The target was the DNA repair protein RecO from Alphaproteobacteria.

Target sequence: MEWQDNGYVISTKKFGENSVILDAFTRERGRFQGMVKGGMGRSKRSVLQAGNYVKLTWRARLEDQLGQYQVEAIKLNTGYILSSKLAPLGLSSLCDLLKKLPDRQAYAQLYDGFETVLEHLIEDENWLPLLIKWQVGFLQQMGYGLDLSQCAVTGTTENLAYISPKTGRAVCEDVGLPYKGKLFTIPPFIIGDFETEISPDHLFEGMKITEYFIKKHIYDVQNLPFPEAQKLLIDRVFKMTKTAT

Starting nanobody (both chains numbered sequentially): QVKLEESGGGLVQAGGSLRLSCAASERIDDNDLMAWFRQAPGAEREFVAVIDWRDGGTYYADSVKGRFTISRDNAKVTVYLQMNNLKREDTAVYFCAVVPDISLVSRPGELEYWGQGTQVTVSS

Predicted complex (target, then binder):
């Protein structure tokens, strides 16, 4: 059994003395693991960094086996990202969530969105709103999508302003205003309004929303610790809200 | 486990008024809402009015807005529904419920704690 494809390095973990298990993300085969012999070696360490774009050759005797990867660098993205102040946390946040996807299942929309966010991480340019929207899409693809199509109370499609932490459903401004202390405020870019200027407060509110639902549905139900990169990123965005004048 | 008891229903002429009460057996969580629903014969339960237990914020269904007033007395652990200018369309069994979140007023089947109901009949 053999295939070749292009994809991204998501993570590696040690396997035996000199090998690693590579977790790669491809458009057609999703998250697909394989062993890289000598993956702990100096020459492979730089190639096997999360975010790098690589050519993958996978081989196994049987289809359901772990198999082996041969990996060739196409684009070494990680170096550009690591030179930035916050972008490393954004990359780690993406990769931490991708590791929660079911193995060997295609998620083409998440893959395309991942590439878009990664391009902006490399440029260190406007990637926070895109990361937040990618996380909303991640929740949807995992079966925990927010329902922002209409107000949960009235059914209106107009003036959707809040999200219920209990249901993940939108609530319009008129209904939600008396209860705003118990609801998330929807930042405009989450519902597709990119004409409104995106402020640090919008980013922080967006991250609170995605953190809450990802933690609730993905991590807490499995008794797993929430990823440190996402927590650090939220703290940094919160500090941005305090330096705005 | 909270128990809810409605009272104050009855027969009234169109244009008249009634006041419903819903007494709770124990304290209501400050984060909860209290709501009135109603069910006409052969219909599903429908939302009428809701009040935030702590700060008194209210919301009303369009069909009753301006005619009905929800209120609470935290000390008596009681919620009221003042119904004015009653119409024949208001004839239903009225139920009190605990609502954990405003988005659940459209999903009565997901609510856990209900009273037994009180009949309101509006005659011509």

All structures and binding effects described here were predicted by computation, not measured experimentally.

Round 1 applied p.Asn31Lys, p.Ile102Phe, p.Leu104Phe and p.Ser106Thr to the starting template, and the variant ranked far worse. No reliable binding mode emerged. Nanobody Ile102 had rested against RecO Val171, Val175, Tyr179 and Leu183, where a rigid ring may have fitted poorly, although any of the mutations could have been responsible.

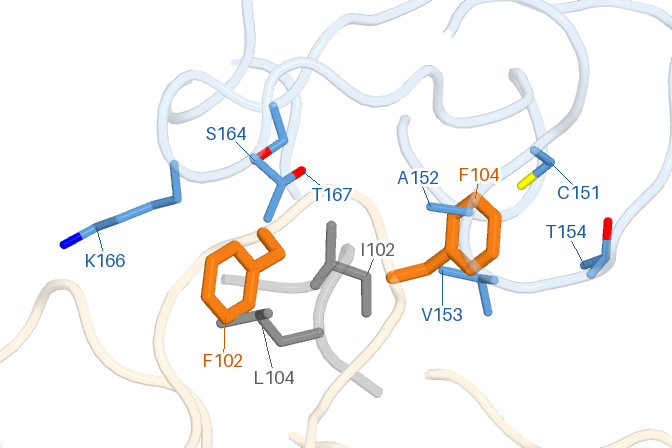
p.Ile102Phe and p.Leu104Phe overlaid on the template pose near RecO Val153 and Thr167, with old side chains gray, new ones orange and target residues blue. The close-ups each come from a single predicted structure, whose polar contacts are dashed; the description keeps to bonds found in a majority of the models.

In round 2, p.Asp30Trp, p.Asn31Trp, p.Asp32Trp and p.Leu33Tyr made the modelled interaction much weaker. In the template's CDR1, Asn31 had a backbone hydrogen bond with RecO Lys182, and Leu33 lay against RecO Tyr179. The variant could not be placed reliably, perhaps because consecutive aromatics crowded the loop.

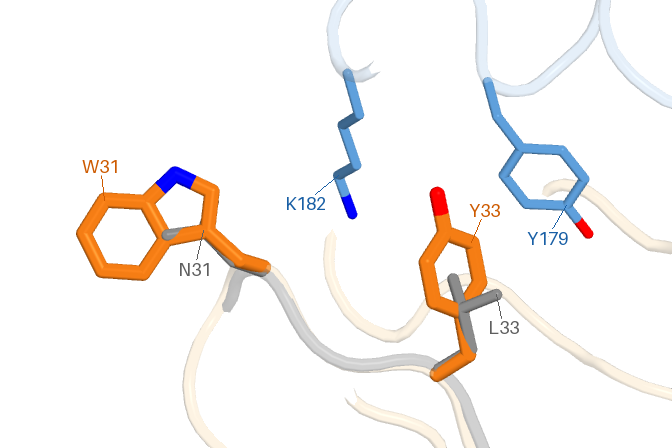
p.Leu33Tyr and p.Asn31Trp overlaid on the template pose beside RecO Tyr179 and Lys182.

Round 3 combined p.Gly57Glu with p.Arg107Phe, ranked far better and supplied the new template. In CDR3, Arg107 had sat close to RecO Arg169, another positive charge, whereas Phe107 lay against both Arg169 and Ala152. Relief of that repulsion plausibly helped, though neither mutation was tested alone. In CDR2, Glu57 traded a backbone hydrogen bond with RecO Tyr179 for contact with Pro178. Nanobody Ser106 gained a hydrogen bond to the target's Val153 backbone, while Ile102 lost contact with Val175.

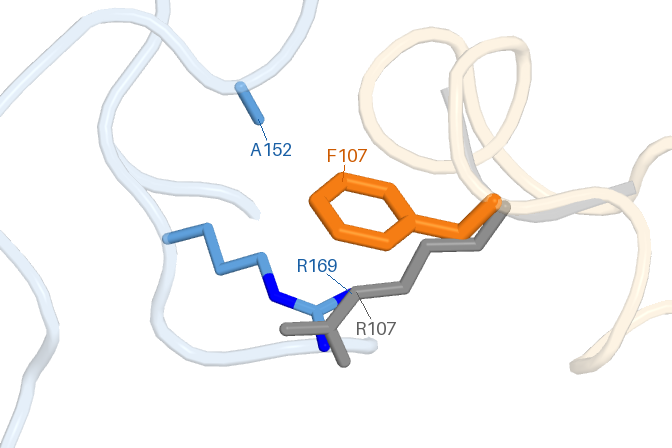
p.Arg107Phe with RecO Ala152 and Arg169.

With p.Asp30Tyr, p.Glu57Gly, p.Thr58Ile and p.Ser106Gly in round 4, the modelled interaction became stronger, and all were carried forward. Restored Gly57 recovered its bond with RecO Tyr179, Ile58 grazed Pro178 and Tyr179, and Ile102 regained Val175. However, Tyr30 made no persistent contact, and Gly106 gave up the serine's hydrogen bonds to the target's Ala152 and Val153 backbone. These mixed changes did not clearly explain the gain.

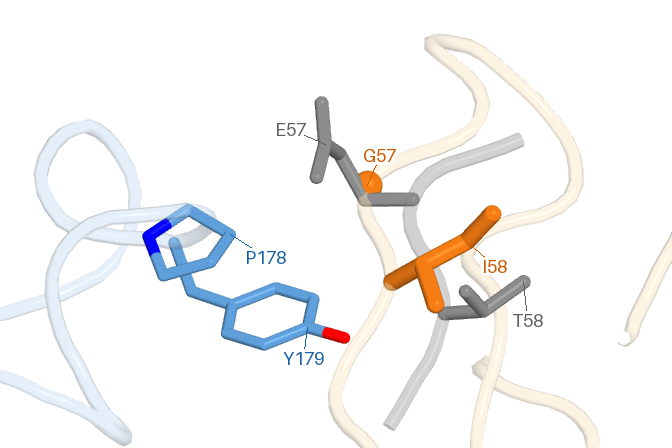
p.Glu57Gly and p.Thr58Ile with RecO Pro178 and Tyr179.

Round 5 introduced p.Leu33Ala and p.Val105Thr, which ranked far below the template. Leu33 had covered RecO Tyr179, and Val105 had met RecO Val153. Shortening one and making the other polar probably eroded hydrophobic contact, and the model found no dependable pose.

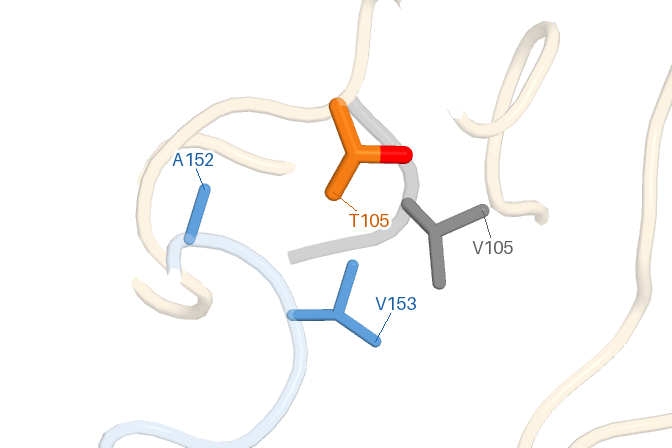
p.Val105Thr with RecO Ala152 and Val153.

The round 6 pair, p.Leu33Phe and p.Ile102Leu, greatly weakened the modelled interaction. Both original residues had touched RecO Tyr179, with Ile102 also reaching Val175 and Leu183. Placement became uncertain although both replacements were hydrophobic, suggesting that shape mattered at one or both positions.

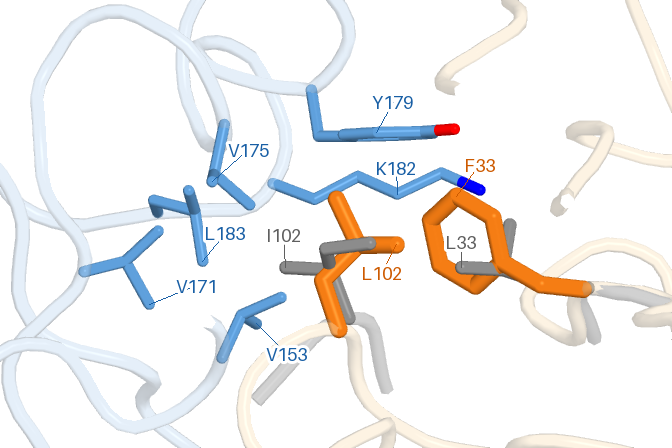
p.Ile102Leu and p.Leu33Phe overlaid on the template pose near RecO Val175, Tyr179 and Leu183.

Round 7 tested p.Asp52Lys, p.Gly57Phe, p.Tyr59Met and p.Leu104Tyr, and the ranking fell sharply. Asp52 had formed a salt bridge with RecO Lys182, which a lysine would be expected to repel. The other mutations altered residues contacting the target's Tyr179, Val175 and Thr167, respectively, so the loss of a credible pose had several possible causes.

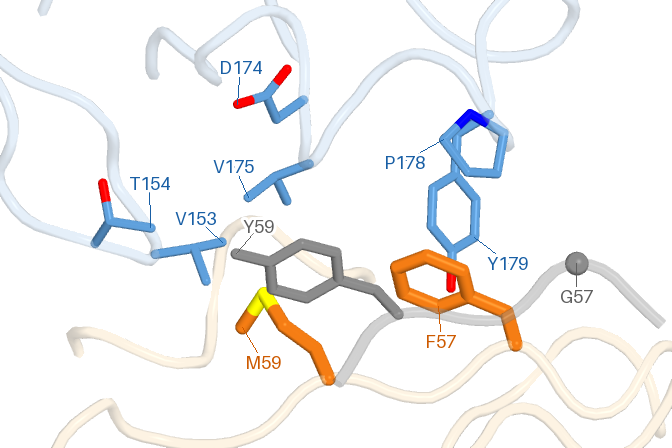
p.Tyr59Met and p.Gly57Phe with RecO Val153, Val175, Pro178 and Tyr179.

In round 8, the variant carrying p.Ser103Asp and p.Val105Asp ranked far worse. Ser103 had hydrogen-bonded to RecO Thr167, and Val105 had leaned on Val153. No well-defined complex resulted, possibly because carboxylates are costly to bury, especially against a nonpolar side chain.

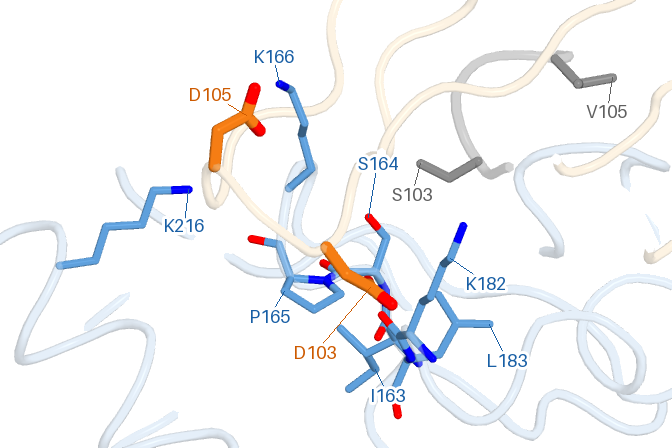
p.Ser103Asp and p.Val105Asp overlaid on the template pose, with RecO Ser164, Lys166 and Lys182.

Round 9 made the single mutation p.Ser103Thr, which strengthened the modelled interaction and entered the template. Thr103 kept the hydrogen bond to RecO Thr167 and added close contact with Ala152, Ser164 and Arg169. Nanobody Pro100 also gained a backbone hydrogen bond with RecO Lys166. The extra methyl group apparently filled spare room without sacrificing the hydroxyl.

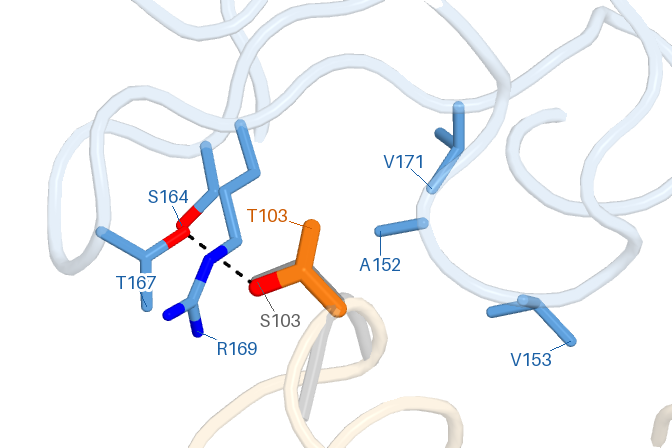
p.Ser103Thr with RecO Ala152, Ser164, Thr167 and Arg169.

For round 10, p.Asp52Lys was paired with p.Gly106Phe, and the modelled interaction was far weaker. The charge reversal again removed the acidic partner of RecO Lys182, while a large ring replaced a glycine that had only skimmed Ala152 and Val153. Either could have accounted for the unresolved pose.

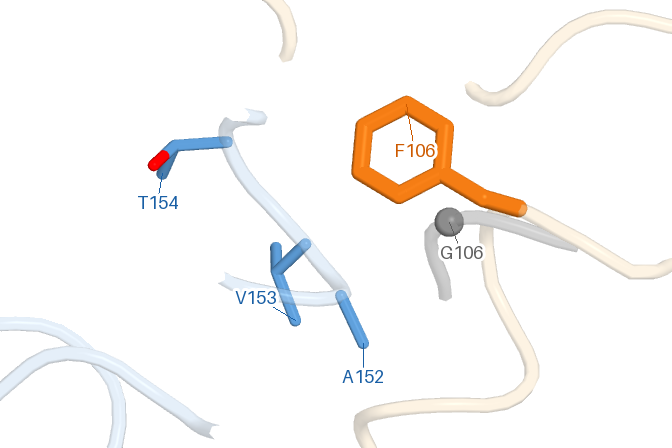
p.Gly106Phe with RecO Ala152, Val153 and Thr154.

Round 11 brought together p.Ile58Val, p.Tyr59His, p.Ile102Leu and p.Leu104Ile, ranking well below the template by a large margin. Tyr59 had spanned RecO Val153, Asp174 and Val175, which a smaller, more polar histidine might cover less well. Leu102 again appeared in a variant lacking a reliable pose, but its own effect remained unknown.

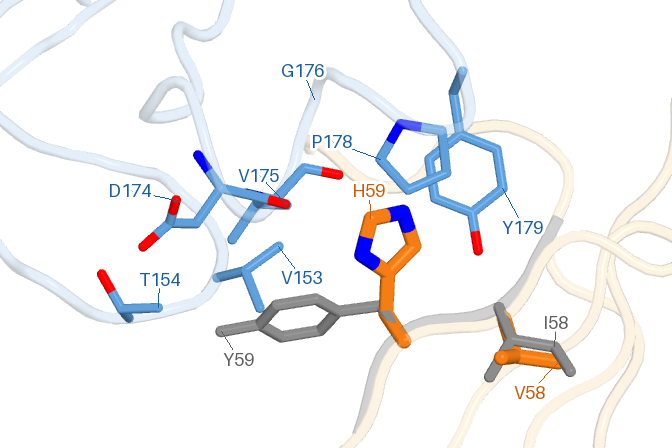
p.Tyr59His and p.Ile58Val overlaid on the template pose near RecO Val153, Asp174, Val175 and Tyr179.

In round 12, p.Gly57Ser and p.Thr103Ile produced a much worse ranking. Isoleucine lacked the hydroxyl through which Thr103 had bonded to RecO Thr167, a plausible reason that the complex became uncertain. Serine may also have disturbed the backbone bond between position 57 and RecO Tyr179.

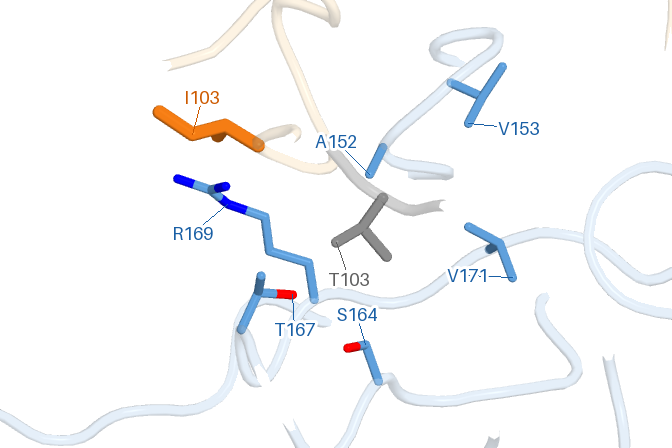
p.Thr103Ile overlaid on the template pose among RecO Ala152, Ser164, Thr167 and Arg169.

Round 13 tested p.Thr103Trp alone, and the modelled interaction weakened greatly. Threonine had fitted among RecO Ala152, Ser164 and Arg169 while bonding to Thr167. The indole was probably too large for that space and offered no hydroxyl, and no convincing binding mode was found.

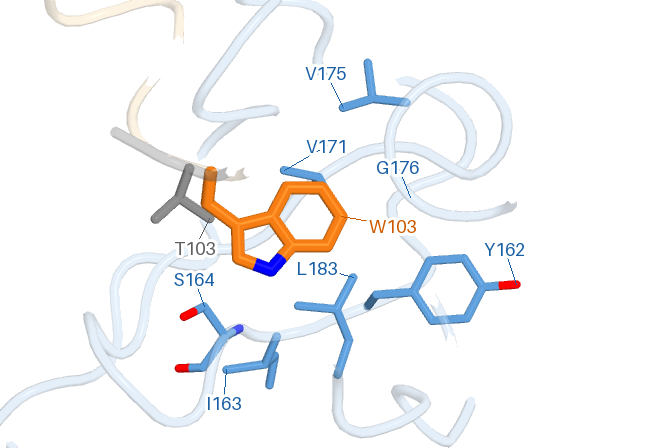
p.Thr103Trp overlaid on the template pose, with RecO Ser164, Val171, Val175 and Leu183.

With p.Leu104Lys in round 14, the ranking was essentially unchanged, and the template was retained. Lys104 lay against RecO Thr167 as leucine had, presumably because its aliphatic stem could supply a similar contact.

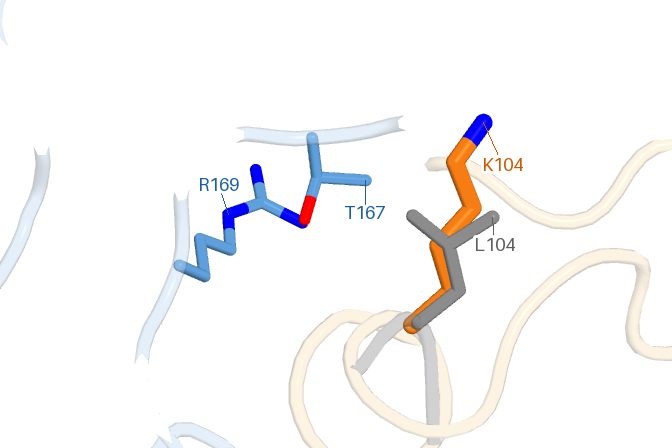
p.Leu104Lys with RecO Thr167 and Arg169.

The best design was the round 9 template, which ranked far better than the start and had a confidently predicted interface. It carried p.Asp30Tyr, p.Thr58Ile, p.Ser103Thr, p.Ser106Gly and p.Arg107Phe.

Final nanobody: QVKLEESGGGLVQAGGSLRLSCAASERIDYNDLMAWFRQAPGAEREFVAVIDWRDGGIYYADSVKGRFTISRDNAKVTVYLQMNNLKREDTAVYFCAVVPDITLVGFPGELEYWGQGTQVTVSS

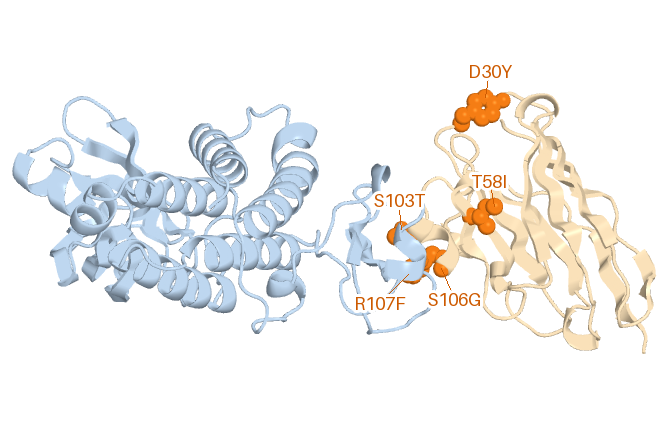
The final complex, with RecO pale blue, the nanobody pale orange and side chains differing from the start as orange spheres.

Overall, the predictions favored a closely fitted CDR3. The clearest preference was at nanobody position 103, for a small hydroxyl-bearing residue facing RecO Thr167, with threonine ahead of serine and tryptophan far behind. The best design placed uncharged, aromatic Phe107 against RecO Arg169, which also formed a salt bridge with nanobody Glu110. Nanobody Pro100 and Asp101 supplied hydrogen bonds to the target's Lys166 and Ser164, respectively, while position 104 accepted leucine or lysine.

The favored designs also covered RecO Val153, Val175, Tyr179 and Leu183 with aliphatic Leu33, Ile102 and Val105 and aromatic Tyr59. They kept acidic Asp52 opposite RecO Lys182, along with the backbone bonds of Asn31 to Lys182 and Gly57 to Tyr179. The predictions argued against bulk at position 103 and, less directly because those mutations came in groups, against positive charge at 52 or 107, polarity at 105, a run of aromatics in CDR1 and reshaping of Leu33 or Ile102.